Engineer: The target is the ZAD domain of the Drosophila melanogaster zinc finger protein indra.

Target sequence: VRCDHCGTSQGSKSVFSGQKVFLGRKITDVLETITHRSIPSSLPIKICFVCTSTFMSSAALIEKVRETVDRVQEQ

Starting nanobody sequence: QWQLVESGGGLVQAGGSLRLSCTASGFTLSNNYNAWYRQTAGNEREWVAFIYDNDLILYAKSVKGRFTISRDNAKNTVYLQMNSLKPEDTAVYYCATLVPDYSRQEFYEYWGQGTPVTVSS

In silico complex, binder last:
């Protein structure tokens, strides 16, 4: 199975569905944060370990950047 | 042997504050994903807050602005500072860690046993 984001193939033991939950968050919920788009929880996306880790960290970074912009606009 | 131990729960009046602690033994919290969850009777655990490092923090909408997650790497401890508490925050609070295993390209989840928090009106 190939990762839908980076294309890596079966050398990886872990390719996760968008319904996979890590720390109570579905991968599709993480993608909603990143893309600002509504993502069906049933989306048949497959994501490797590396991309999953990147997506989780990216969602947190996006929120931090939003807070920075909001703070500057408040001035 | 890998353990997470929560502490700091208790009874508090609405509008009050509590600080929860979660101390890890057998592994280091840095370079792992750390989070707080909560669970009310009859419901699934609800994610509350997430930290990867000091700058990569995410909160559930219901707690943003009132709760703060932080980590003290020297004490191998994650904190949840809960301010402006509401009766709806009443739950058992759980600390969790997602540990990457780079050789297997897998994540492992570790969970504490929980610390109860009751917020009275």
């Amino acid at each position: 199975v190939r990762c839908d984001h980076c294309g890596t193939s079966q050398g990886s033991k872990s390719v996760f569905s968008g319904q996979k939950v890590f720390l109570g968050r579905k991968i599709t919920d993480v993608l909603e944060t990143i893309t600002h788009r509504s993502i069906p929880s049933s989306l048949p996306i497959k994501i490797c370990f590396v991309c999953t880790s990147t997506f989780m960290s990216s969602a947190a970074l996006i929120e931090k950047v939003r807070e920075t912009v909001d703070r500057v606009q408040e001035q | 042997q890998w353990q997470l131990v929560e502490s700091g729960g208790g009874l508090v009046q609405a509008g009050g504050s509590l600080r929860l602690s979660c101390t890890a033994s057998g592994f280091t919290l840095s370079n792992n994903y750390n989070a707080w969850y909560r669970q009310t009777a009859g419901n699934e655990r609800e994610w509350v807050a997430f930290i990867y490092d000091n700058d990569l923090i995410l909160y559930a909408k219901s707690v943003k602005g009132r709760f703060t997650i932080s980590r003290d790497n020297a004490k191998n401890t994650v904190y949840l500072q809960m301010n402006s508490l509401k009766p709806e925050d009443t739950a058992v609070y759980y600390c969790a860690t997602l540990v990457p295993d780079y050789s297997r390209q897998e994540f492992y989840e570790y969970w504490g046993q929980g610390t109860p928090v009751t917020v009275s009106s």

Analyst: All structures and outcomes here are computed predictions, with no binding measured.

Engineer: In the binder's CDR3, E106 only grazes target K13 and F49. Could E106M weaken the interaction?

Analyst: Yes, the prediction is that it probably does. Methionine rests against target K13, and a few contacts appear elsewhere, but these may not make up for losing a negative charge beside that lysine. The starting design remains the baseline.

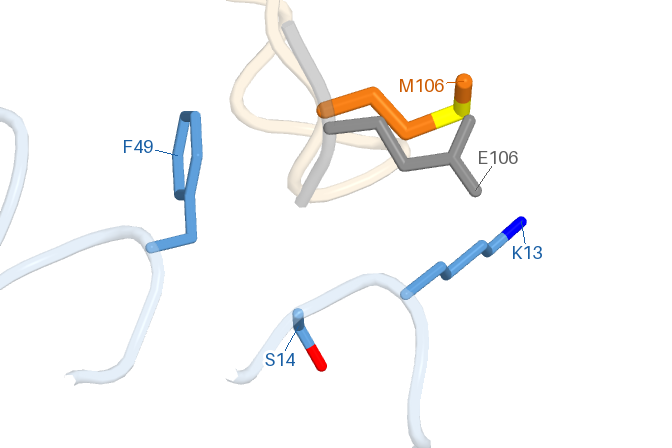
E106M with target K13, S14 and F49, showing the old side chain in gray, the new one in orange and target residues in blue. Here and below, any dashes link polar atoms that lie close in one sampled model; the description keeps to bonds found in a majority of the models.

Engineer: Next door, binder F107 nestles against target F16, F22, F49, T52 and S53. Does F107P strengthen the binder's hold?

Analyst: No, predicted binding gets far weaker, and no reliable bound arrangement emerges. Proline presumably cannot fill this largely aromatic patch, and it also constrains the backbone. F107 stays.

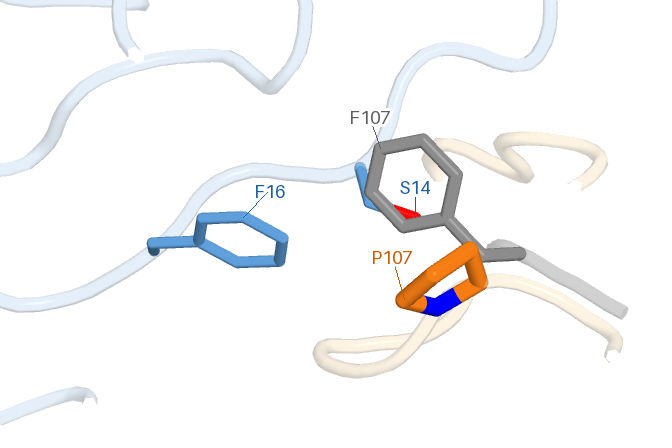
F107P with target S14 and F16, the old binder overlaid on the new pose.

Engineer: Binder E109, also in CDR3, lightly brushes target V21, F22 and L23. Does E109V undermine what the baseline does well?

Analyst: Yes, it is predicted to undermine it severely, so E109 stays. The variant cannot be placed with confidence, and glutamate's faint contacts don't explain so large a loss.

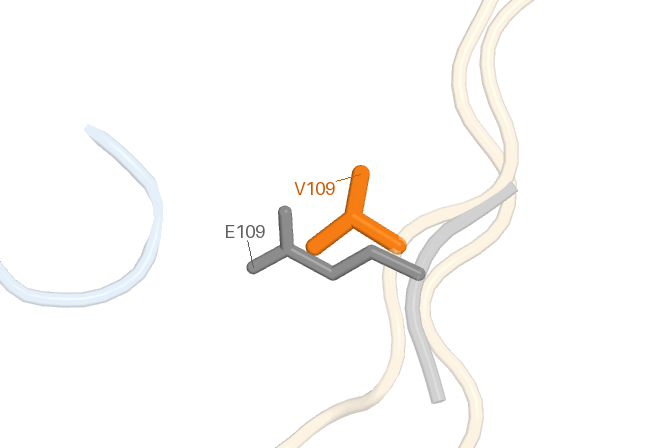
E109V, with the old binder overlaid on the new pose and no target residue near enough to draw.

Engineer: CDR3 residue P100 sits against target F49. Say we engineered P100M into the binder. Gain, loss, or no real change?

Analyst: A predicted gain, and P100M joins the baseline. Methionine only skims target F49 and S53, while binder E106 settles against target K13. With so little direct contact, the benefit may come from freeing the loop of proline's rigidity.

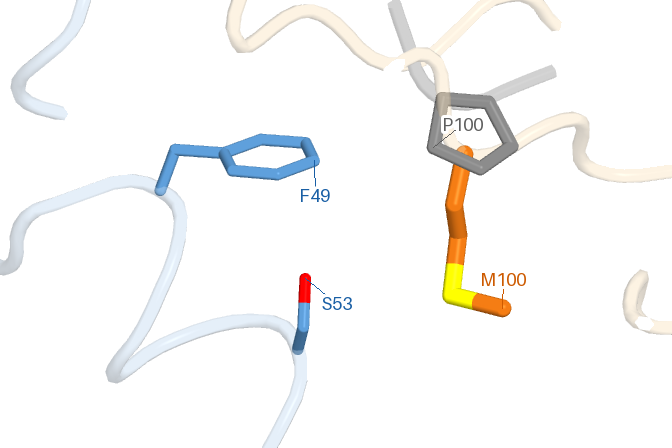
P100M with target F49 and S53.

Engineer: Q105, in the same binder loop, also leans on target F49. Does Q105E impair binding?

Analyst: No, predicted binding is left about the same. Glutamate keeps that contact and meets target S14 with a hydrogen bond, while binder E106 and F107 lose contact with target K13 and S53, respectively. These changes may cancel out. The baseline keeps Q105.

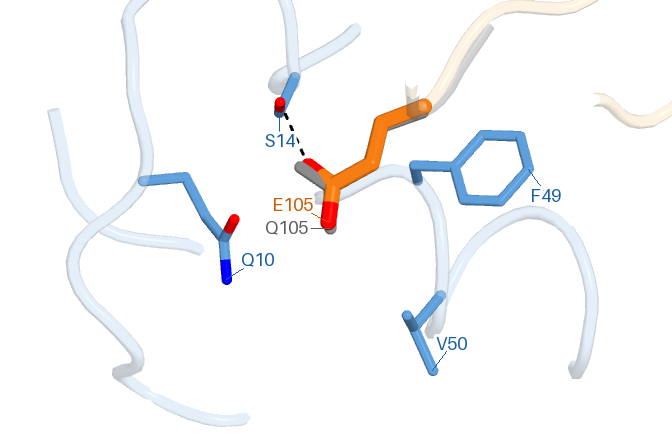
Q105E with target Q10, S14, F49 and V50.

Engineer: So binder Q105 still lies against target F49. Could Q105N weaken the interaction?

Analyst: Yes, it is expected to weaken it greatly, with no dependable pose to inspect. Asparagine keeps the amide but is one carbon shorter. Since glutamate is tolerated, reach seems to matter more here than the amide does. The edit is dropped.

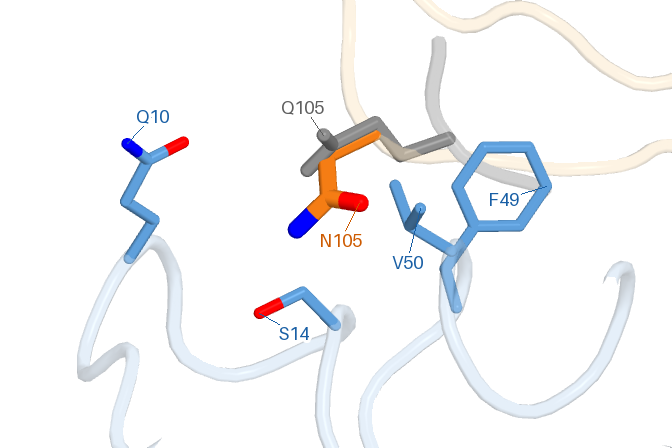
Q105N with target Q10, S14, F49 and V50.

Engineer: Near the start of the binder's CDR3, L98 tucks against target F22, L23 and M56. Does L98Q strengthen the hold?

Analyst: No, modelled binding gets much weaker, and the binder's placement becomes uncertain. Those target residues form a greasy surface, which probably repays little of the cost of stripping water from a polar amide. L98 stays.

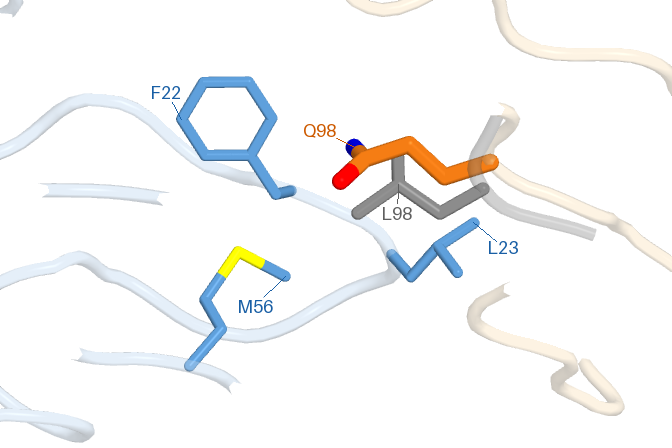
L98Q with target F22, L23 and M56.

Engineer: Its binder neighbor T97 makes only glancing contact with target L23. Does T97Y undermine the baseline?

Analyst: Yes, in the prediction it does, so T97 stays. Tyrosine still hardly reaches target L23, while binder L56 and E106 lose contact with target L61 and K13, respectively. The bulky ring may shift how the loops sit without adding useful contact itself.

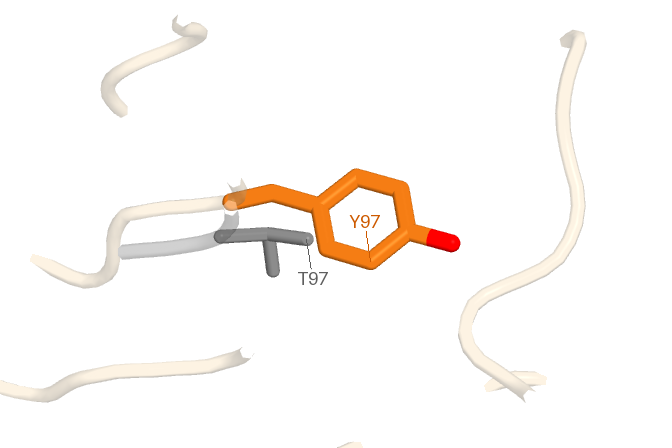
T97Y, with no target residue near enough to draw.

Engineer: Binder M100 only skims target F49 and S53. Say we put in M100Q. Gain, loss, or no real change?

Analyst: No real change is predicted, and M100 stays. Glutamine lies against target F49 and hydrogen-bonds to target S53. Backbone hydrogen bonds appear elsewhere, though binder E106 leaves target K13. The new polar contacts may only replace bonds otherwise made with water.

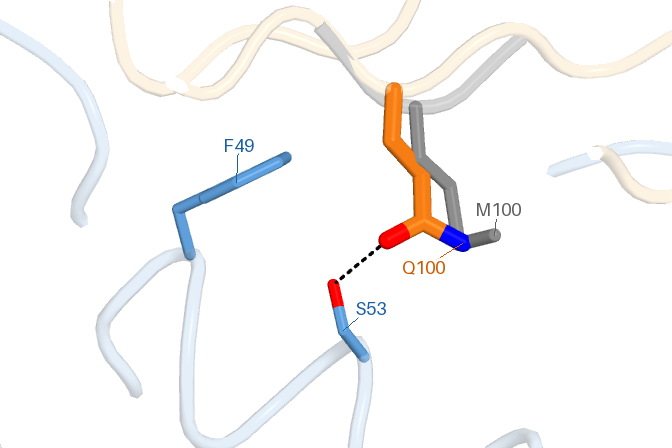
M100Q with target F49 and S53.

Engineer: Back at binder Q105, which rests on target F49, does Q105R impair binding?

Analyst: No, it slightly improves predicted binding, and the baseline now carries P100M/Q105R. Arginine keeps the contact with target F49, lies along target Q10 and hydrogen-bonds to it, and uses its backbone to bond to target S14. Binder E106 loses its contact with target K13. The longer reach plausibly supplies the small gain.

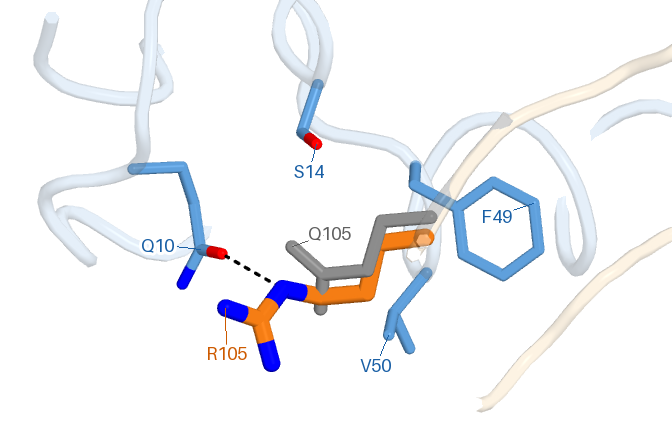
Q105R with target Q10, S14, F49 and V50.

Engineer: In the binder's CDR2, L58 lies against A60, E63 and K64 on a target helix. Could L58R weaken the interaction?

Analyst: Yes, the predicted weakening is large, so L58 stays. Arginine touches target E63 but brings its positive charge near target R25. The binder's own K64 loses its salt bridge to target E67, and binder R105 loses some contacts. Repulsion and the loss of leucine's fit probably outweigh new bonds from binder Y52 to target S57 and binder E106 to target K13.

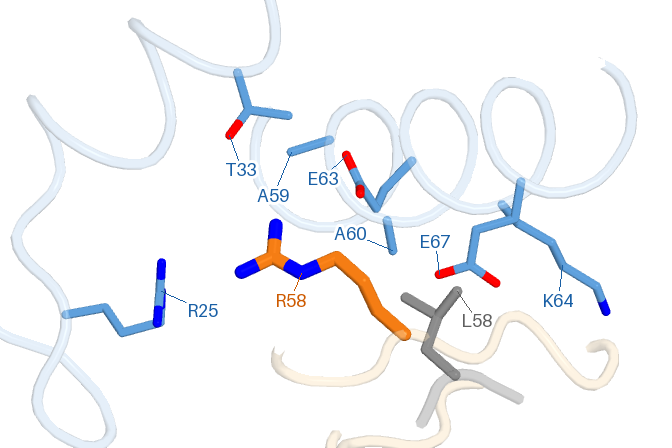
L58R with target residues including R25, A60, E63, K64 and E67.

Engineer: Binder M100 still makes just faint contact with target F49 and S53. Does M100K strengthen the hold?

Analyst: Yes, it strengthens predicted binding, and K100 joins R105 in the baseline. Lysine rests against target F49. Binder Y33 moves its hydrogen bonding from target S57 to S53, binder D53 picks up target S57, and binder F107 loses touch with target M56. A flexible chain may let the loops settle better, but glutamine also reaches target F49, so that contact alone doesn't explain lysine's advantage.

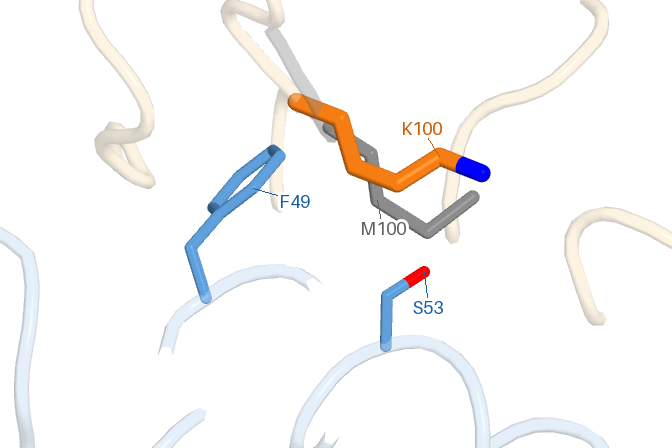
M100K with target F49 and S53.

Engineer: In this baseline, binder E106 sits against target K13. Does E106Y undermine the interaction?

Analyst: Yes, the predicted damage is severe, with no trustworthy pose, so E106 stays. Both tyrosine and methionine remove the negative charge near target K13, which suggests that charge is useful. The ring's bulk may add a further penalty.

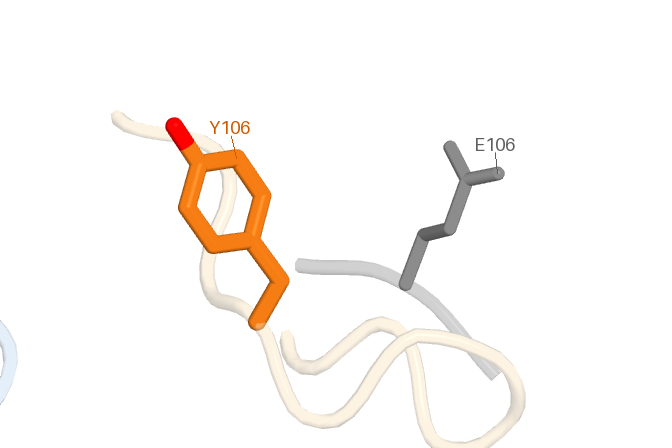
E106Y, with the old binder overlaid on the new pose and no target residue near enough to draw.

Engineer: Binder Y102 is another CDR3 residue resting on target F49. Say we introduced Y102K. Gain, loss, or no real change?

Analyst: A large predicted loss, and the complex can no longer be modelled confidently. Lysine probably cannot replace the contact between aromatic rings, even though it suits binder position 100 beside the same phenylalanine. Y102 stays.

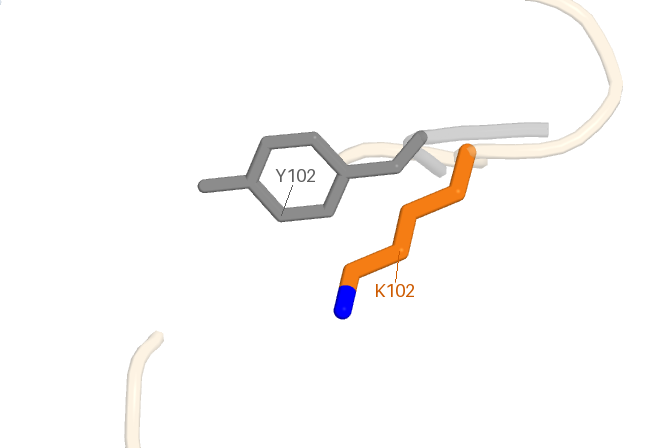
Y102K, with the old binder overlaid on the new pose and no target residue near enough to draw.

Engineer: Binder F107 still contacts target F16, F22, F49, T52 and S53. With K100 and R105 now in its loop, does F107P impair binding?

Analyst: Yes, predicted binding is again badly impaired, with no convincing placement. The edits nearby apparently cannot compensate for losing the ring or for putting proline here. F107 is retained.

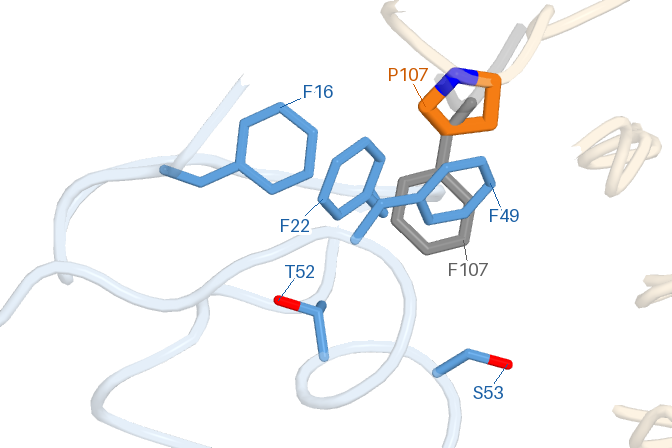
F107P with target F16, F22, F49, T52 and S53.

Engineer: Binder E109 now lies against target L23 and hydrogen-bonds to its backbone. Could E109D weaken the interaction?

Analyst: Yes, it is predicted to weaken it greatly, so E109 stays. Aspartate keeps both interactions, but binder F50 loses target L23, binder Y33 shifts its hydrogen bonds from target S53 to the backbone of target M56 and S57, and binder Y52 bonds to target S57. Holding on with a shorter side chain may pull the binder out of position. Valine also lacks glutamate's reach.

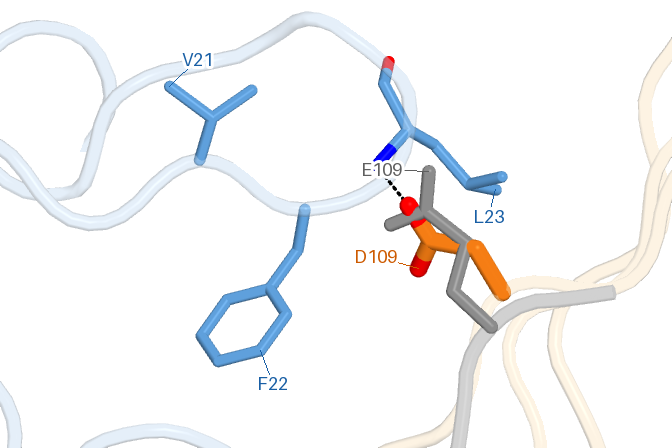
E109D with target V21, F22 and L23.

Engineer: Which design comes out best overall?

Analyst: The one carrying P100K/Q105R, which is predicted to bind far better than the start.

Final sequence: QWQLVESGGGLVQAGGSLRLSCTASGFTLSNNYNAWYRQTAGNEREWVAFIYDNDLILYAKSVKGRFTISRDNAKNTVYLQMNSLKPEDTAVYYCATLVKDYSRREFYEYWGQGTPVTVSS

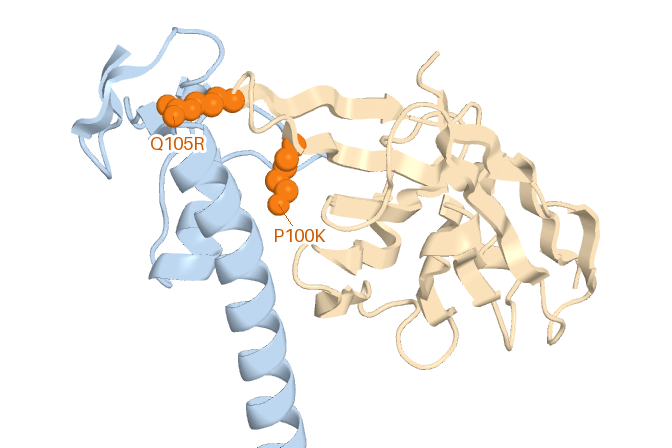
The whole final complex, with the target in pale blue, the binder in pale orange and the P100K/Q105R side chains as orange spheres.

Engineer: What does this target want from a binder?

Analyst: The predictions favor hydrophobic and aromatic cover for target F16, F22, L23, F49 and M56, supplied by binder L98, Y102 and F107. They also favor leucine at binder position 58, against the target helix around A60. Binder Y33, Y37, F50, Y52, L56 and K64 add modelled contacts, though no variant tests them.

Around that core, the binder does best in the predictions with lysine at 100, a long polar side chain at 105, where arginine has a slight edge, and glutamates at 106 and 109, beside target K13 and L23 respectively.

The predictions argue against proline at binder positions 100 and 107, a bulky ring at 97, a polar amide at 98, lysine at 102, removing the charge at 106, and placing a positive charge near target R25. They also disfavor shortening binder residue 105 or 109, where losing a single carbon is costly even when the end group stays the same.